# Substitutions in a minibinder against an OmpW family protein

The target was an OmpW family protein: MKITQFTICALIGIASMSAYGQQNSVRAGLIDLTIHSDSPNLSTNGPTFLTPQPAGVTVGDATTLLLGYTRKLDEHFDIDVVLGLPPRHDVKGTGLLAPFGVIAQVKQAAPTVFLNYNFGAPQNKFRPFVGVGMNYTHFFDAQSTSSGQLSSGGPTKIELSDSFGWAAQVGASYKLGDRWSLVGSVATAKVKSDMTATTGSIERKTTIDFRPVVYTLGLAYGF

The starting minibinder was: MSEFSEEQLALALAMNYYEYRVYKAMVENGEIDKKEGEAQLEYMREYMAEVFVALVEKMKERLAQ

In silico complex, binder last:
């Protein structure tokens, strides 16, 4: 089952259960994903010394479009679904691979669901919030660059495994009018992926802990 | 390969040759199927030849200046 179809069906279902009083909102804006990745040096499907060491990777930042949906549960709690238009992340070489620069690129889709607690009263113009939830990250369109293929010794296939983990955020909303609000947040999530780079018969592997810090700013419409 | 620097080509060649020698030893020791291993070794030799030619071309350009 495609994650996009499930997410769309869930959002349609929640919206159709709407009651008067603006229990639902959608928002659009920007996401700035900063990545503080940590990973071991690449290992192989042979002896550990097959790939000269130290040789590793680090994941670059990305900016993309924010889409969000929020359903109020009561005066303080809401369910908050956050999506980004799939951004492309550069994967840079480290150690002996550093002279090759960007050696791989990958896109990701990372739907995240939070349970938020909103401080203050619903009438307040400014409402800070905190939230905890879960993130699912699907990696796709992963590919080696020309310099990644040079360093690996030929055409190279890149794969990253899916990730499922906790998420947490803090943020605030600011009412601009009857139905409009400005919403900003800072979030993190546990995102880990096993990356495999295959060149001919040689597999090079690592496990990437992404350690993301995600900033969002969006314009929300209540209904 | 003309987009790569002399340093990138030299480093790639050195890394590729090191891996070739290790992989060759694995084939000779029976750790890798001989037919599969020989095909991979030939591929690695052909790729390294390509890198070597590109490196030589870069060195000639630098030395001609």
């Amino acid at each position: 089952m495609k994650i996009t179809q499930f997410t769309i069906c869930a959002l349609i279902g929640i919206a159709s259960m709407s009651a008067y009083g603006q229990q639902n909102s959608v928002r659009a804006g920007l996401i700035d994903l900063t990545i503080h990745s940590d990973s071991p040096n690449l290992s192989t499907n042979g002896p550990t010394f097959l790939t000269p060491q130290p040789a590793g990777v680090t994941v670059g930042d990305a900016t993309t479009l924010l889409l969000g949906y929020t359903r109020k549960l009561d005066e303080h709690f809401d369910i908050d679904v956050v999506l980004g238009l799939p951004p492309r992340h550069d994967v840079k070489g480290t150690g002996l691979l550093a002279p090759f620069g960007v050696i791989a690129q990958v896109k990701q889709a990372a739907p995240t669901v939070f349970l938020n607690y909103n401080f203050g009263a619903p009438q307040n113009k400014f409402r800070p919030f905190v939230g905890v939830g879960m993130n699912y990250t699907h990696f796709f369109d992963a590919q080696s660059t020309s310099s990644g293929q040079l360093s690996s010794g030929g055409p190279t296939k890149i794969e990253l495994s899916d990730s499922f983990g906790w998420a947490a955020q803090v943020g605030a909303s600011y009412k601009l009018g009857d139905r409009w609000s400005l919403v900003g947040s800072v979030a993190t999530a546990k995102v880990k992926s096993d990356m495999t780079a295959t060149t001919g018969s040689i597999e090079r592997k690592t496990t990437i802990d992404f350690r993301p810090v995600v900033y969002t700013l969006g314009l929300a419409y209540g209904f | 390969m003309s987009e790569f620097s002399e340093e990138q080509l030299a480093l790639a060649l050195a890394m590729n040759y090191y891996e070739y020698r290790v992989y060759k030893a694995m084939v000779e020791n029976g750790e890798i199927d001989k037919k599969e291993g020989e095909a991979q070794l030939e591929y690695m030799r052909e790729y390294m030849a390509e890198v070597f030619v590109a490196l030589v071309e870069k060195m000639k350009e630098r030395l001609a200046q």

All structures and binding changes described here were computed by a model, and none was measured.

## Step 1: F4→W/E19→M

The prediction was that F4→W/E19→M may render the binder far less potent than the starting design. The binder's F4, in the loop before helix 1, had rested against target S146, S147 and L150. E19, on helix 1, had touched target L50 and P52 and formed a salt bridge with R204. Methionine cannot replace that charge pairing, a plausible cost, but the variant could not be placed reliably on the target, and the bulkier tryptophan may also have mattered.

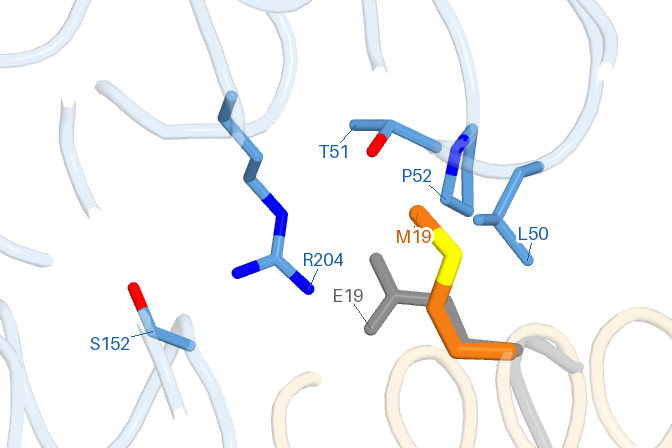
E19→M laid onto the earlier design's pose near target L50, P52 and R204, with the old side chain gray, the new one orange and target residues blue. The close-ups each come from a single predicted structure, whose polar contacts are dashed; the text counts only contacts that most of the models share.

## Step 2: E19→F/Y23→M

Basically, E19→F/Y23→M pushed predicted binding far below that of the starting design. The acid facing target R204 was removed again, this time along with the helix 1 tyrosine that had leaned on target I202. No dependable bound structure emerged to show which loss mattered more.

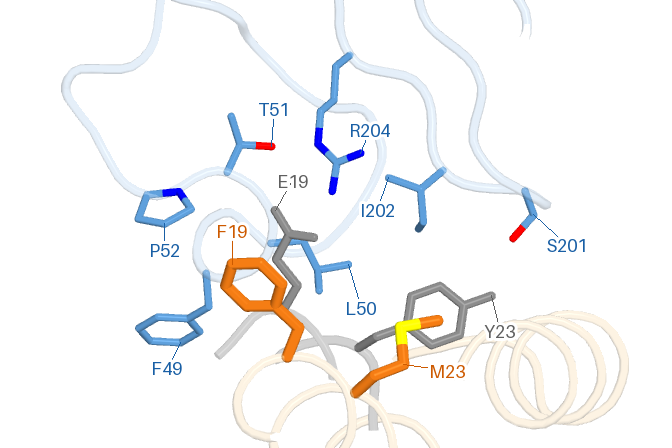
E19→F/Y23→M with target L50, P52, I202 and R204.

## Step 3: E19→R/Y23→N

Under E19→R/Y23→N, modelled binding was worse than at the start. The binder's R19 hydrogen-bonded to the backbone of target S152 and T199, and its N23 to target S201. However, a positive charge now sat beside target R204, and swapping attraction for repulsion probably outweighed the new bonds.

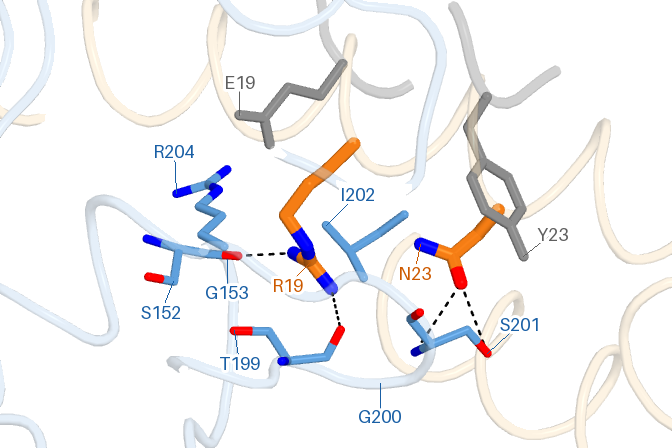
E19→R/Y23→N with target S152, T199, S201 and R204.

## Step 4: A12→G

A12→G strengthened predicted binding and became the running best. The helix 1 alanine had sat against target F100 and L150, which glycine only grazed. The binder's L9 also lost touch with L150, but new hydrogen bonds ran from binder E3 to target S146, and from binder Q40 and Y47 to the backbone of target T199 and L150, respectively. Glycine usually destabilizes a helix, but removing a methyl group here may have let the binder settle into a better fit.

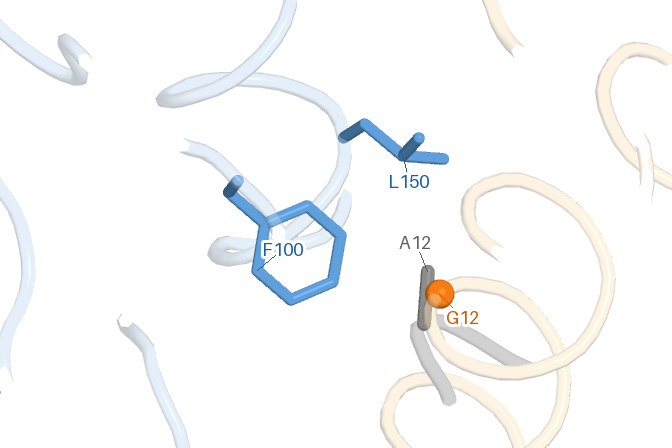
A12→G with target F100 and L150.

## Step 5: N16→Q/E19→D/Y43→M

The outcome of N16→Q/E19→D/Y43→M was a gain in computed binding, and all three joined G12 in the running best. On helix 1, N16 had only skimmed the target, whereas the longer glutamine hydrogen-bonded to the backbone of target L150 and lay against G153. The binder's D19 kept the salt bridge to target R204 with a shorter side chain. On helix 2, M43 gave up most of the tyrosine's packing against target P155, T199 and G200. The glutamine's extra reach is an appealing explanation, although it was never tested alone.

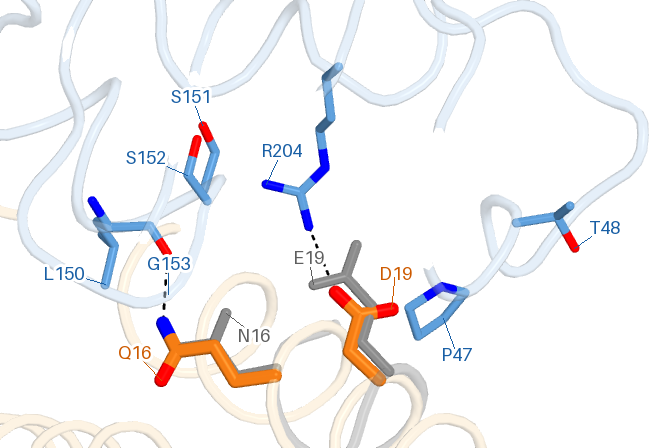
E19→D and N16→Q with target P47, L150, G153 and R204.

## Step 6: F4→H/Y23→G/Y47→F

The model suggested that F4→H/Y23→G/Y47→F may leave the binder much less potent than the running best. The binder's H4 kept the old loop contacts and added a hydrogen bond to target S146. G23, however, surrendered nearly all the tyrosine's packing against target P47 and I202. On helix 2, F47 still covered target Q149, L150, G153 and G154, but lacked the hydroxyl that had bonded to the L150 backbone. Either tyrosine's removal could have contributed.

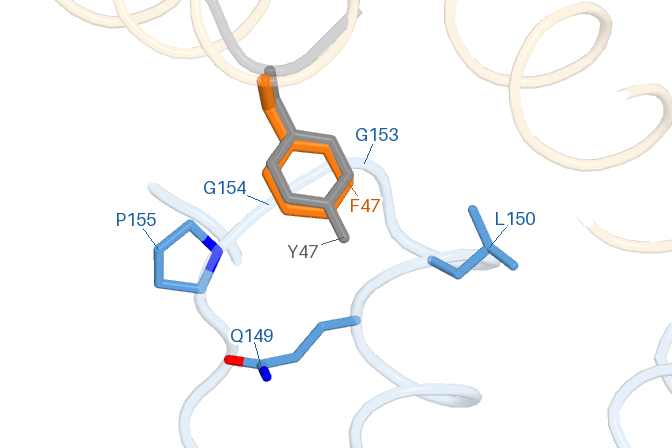
Y47→F with target Q149, L150, G153 and G154.

## Step 7: Q8→E/E36→K

Q8→E/E36→K pushed expected binding downward. Q8, on helix 1, had hydrogen-bonded to the backbone of target P99. Proline's backbone offers only an acceptor, so a glutamine amide suits it and a charged glutamate does not. K36, on helix 2, stayed against target S201. The contacts therefore pointed toward position 8, without clearing the charge reversal at 36.

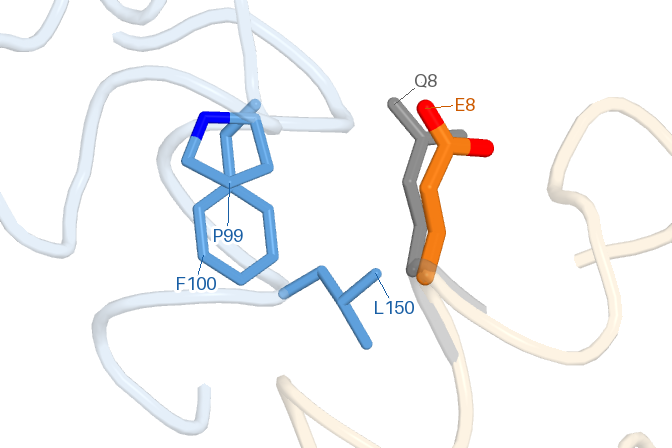
Q8→E with target P99, F100 and L150.

## Step 8: Q16→W/Y47→L

Under Q16→W/Y47→L, predicted binding was far worse, and the model found no convincing way to seat the binder. Both original residues had hydrogen-bonded to the backbone of target L150. Leucine's side chain cannot do so, and tryptophan may have been too large for the glutamine's place beside target G153.

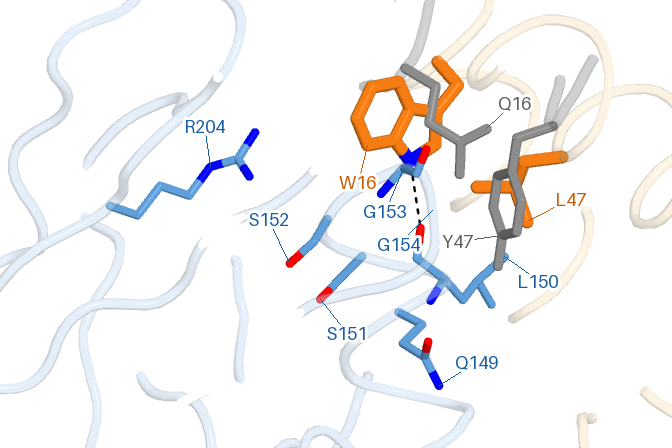
Q16→W/Y47→L with target Q149, L150, G153 and G154.

## Step 9: L9→F/M15→L

L9→F/M15→L weakened modelled binding. Both helix 1 positions stayed hydrophobic, but F9 hardly reached target L150, which the leucine had contacted. L15 kept target F100 while exchanging L96 for P52 and S151. The binder's Y47 also lost its packing and hydrogen bond with target L150, suggesting that the new shapes disturbed the fit around that residue.

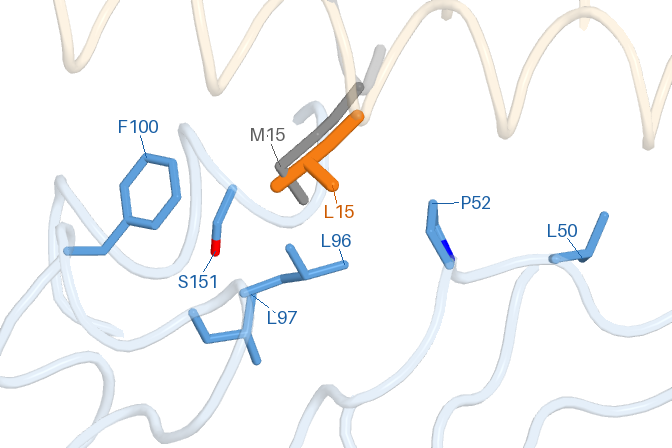
M15→L with target P52, L96, F100 and S151.

## Step 10: E36→Y

The outcome of E36→Y was a loss of predicted binding. The binder's glutamate had rested on S201 in a target loop, while tyrosine found no lasting partner. The substitution was responsible, being the only one, but that did not establish the missing contact as the reason.

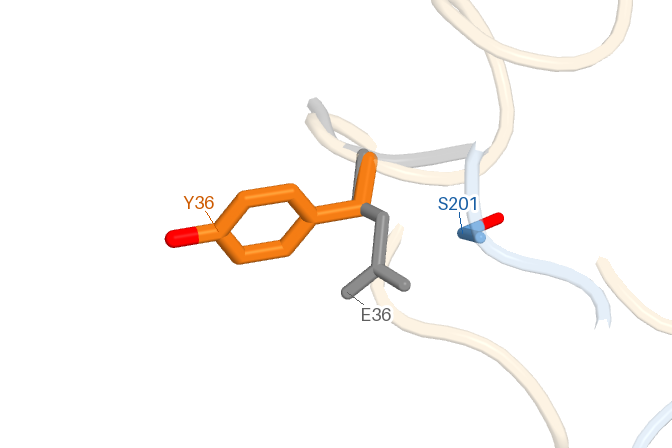
E36→Y with target S201.

## Step 11: Q40→M/M43→F/M44→I

Q40→M/M43→F/M44→I was predicted to render the binder far less potent than the running best. On helix 2, M40 stayed against target G200 and I202 but could not reproduce glutamine's hydrogen bonds to the T199 and S201 backbone. F43 gained packing against target G154, P155 and T199, and I44 made no stable contact. Meanwhile, binder D19, V22 and Y23 all came away from target P47. The added hydrophobic contact apparently did not repay these losses.

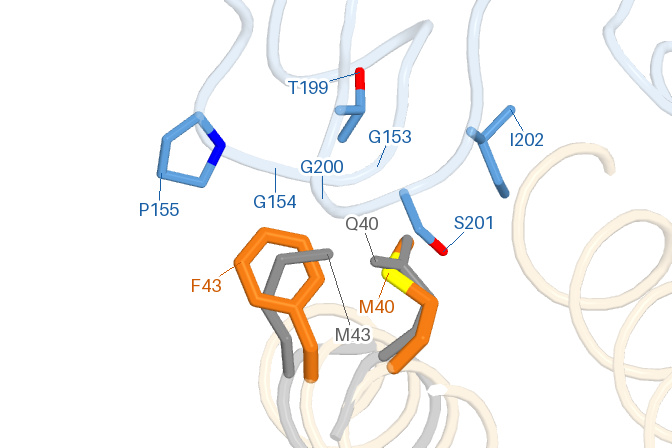
Q40→M and M43→F with target P155, T199, S201 and I202.

## Step 12: F4→I/E36→S/Q40→M

Basically, F4→I/E36→S/Q40→M moved computed binding downward. The binder's I4 missed target S147, its S36 no longer held target S201, and its M40 again lacked the bonds to the target backbone. Each substitution removed something, so none could be singled out.

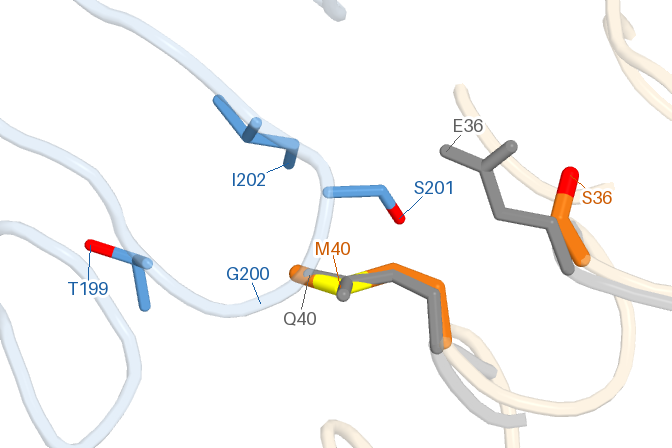
Q40→M and E36→S with target T199, G200, S201 and I202.

## Step 13: E36→H

Under E36→H, predicted binding was essentially unaffected, and the running best kept E36. Like tyrosine, histidine made no persistent target contact, and the binder's Q40 also lost its bond to target T199. Contact between position 36 and target S201 thus seemed dispensable, and the contacts did not explain why tyrosine fared worse.

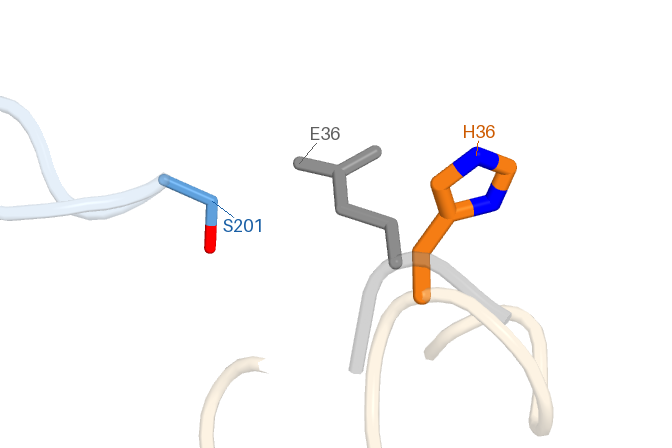
E36→H with target S201.

## Step 14: L11→T/M44→I/Y47→D

L11→T/M44→I/Y47→D sharply weakened expected binding and left the binder's placement uncertain. Its L11 had covered target P99 and F100, and its Y47 had spanned target Q149, L150, G153 and G154, whereas its M44 had only brushed I202. Putting small polar residues at 11 and 47 probably stripped useful packing from both helices.

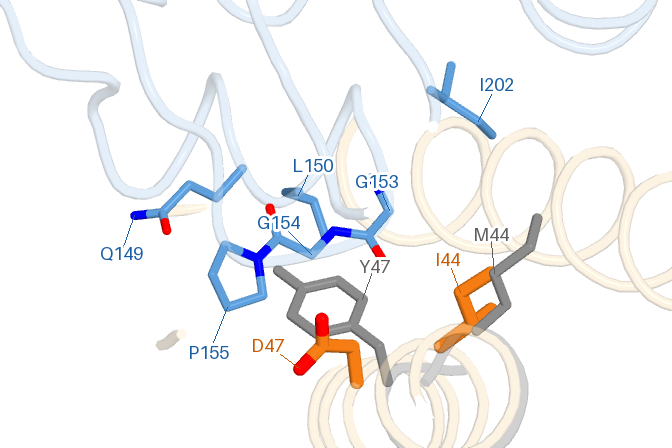
Y47→D and M44→I with target Q149, L150, G153, G154 and I202.

## Step 15: Q16→L/Y18→L

The outcome of Q16→L/Y18→L was a large loss of modelled binding. The binder's L16 still met target G153 but had no amide to bond with the L150 backbone. Further along helix 1, Y18 had touched target L50, while the shorter leucine made no lasting contact. Lost hydrogen bonding and lost reach may both have counted.

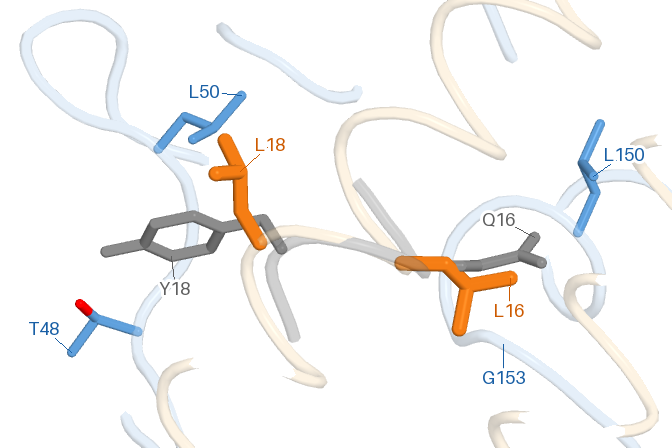
Q16→L/Y18→L with target L50, L150 and G153.

## Step 16: F4→L/F52→E

The model indicated that F4→L/F52→E may render the binder more potent, and both substitutions entered the running best. The binder's L4 retained target S146, S147 and L150, and neighbouring E3 gained packing against S146. Position 52, on helix 2, had no consistent target contact before or after. Leucine may have fitted more neatly, or glutamate may have helped indirectly; the contacts did not settle it.

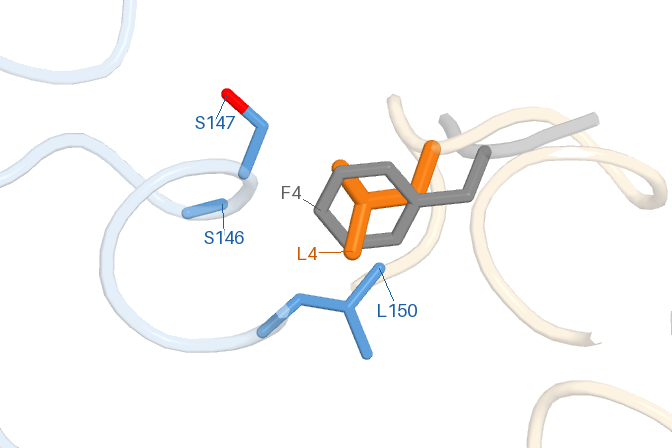
F4→L with target S146, S147 and L150.

## Step 17: L4→I/M15→L/D19→E

L4→I/M15→L/D19→E pushed predicted binding downward. Isoleucine, which branches closer to the backbone than leucine, again missed target S147, and binder E3 let go of target S146. The binder's L15 kept target F100 but lost F49. Its E19 preserved the salt bridge to target R204, making positions 4 and 15 the likelier causes.

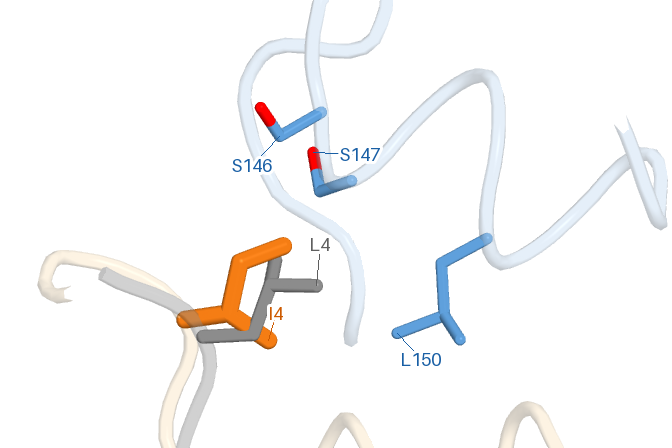
L4→I with target S146, S147 and L150.

## The resulting design

The overall best came from step 16 and carried F4→L/A12→G/N16→Q/E19→D/Y43→M/F52→E. It was predicted to bind far better than the start, with a confidently modelled interface.

Its sequence was: MSELSEEQLALGLAMQYYDYRVYKAMVENGEIDKKEGEAQLEMMREYMAEVEVALVEKMKERLAQ

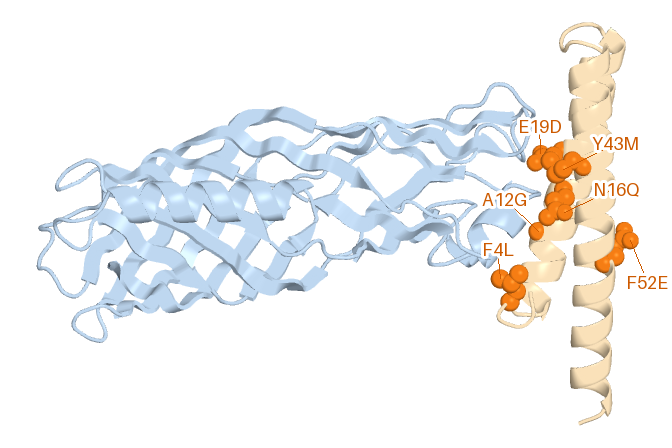
The whole final complex, with the target pale blue, the binder pale orange and side chains that differ from the start as orange spheres.

## What this target wants from a binder

The predictions favored hydrogen bonds to the target's backbone: binder Q8 to P99, binder Q16 and Y47 to L150, and binder Q40 to T199 and S201. They also favored an acid at binder position 19, opposite target R204. Every variant that removed one of these groups fared worse, though always alongside other substitutions.

Around those polar anchors, the preferred packing placed binder L4 and L9 on target L150, binder L11 and M15 on target F100, and binder Y18 and Y23 on the target loops carrying P47, F49 and I202. Glycine at binder position 12 was the only improvement traced to a single substitution.

On the binder, the predictions argued against a neutral or positive residue at 19, side chains unable to donate a hydrogen bond at 8, 16, 40 or 47, smaller replacements for Y18 and Y23, and tyrosine at 36. Even isoleucine at 4 and leucine at 15 appeared only in variants predicted to bind more weakly, so hydrophobic positions seemed to need a matching shape as well.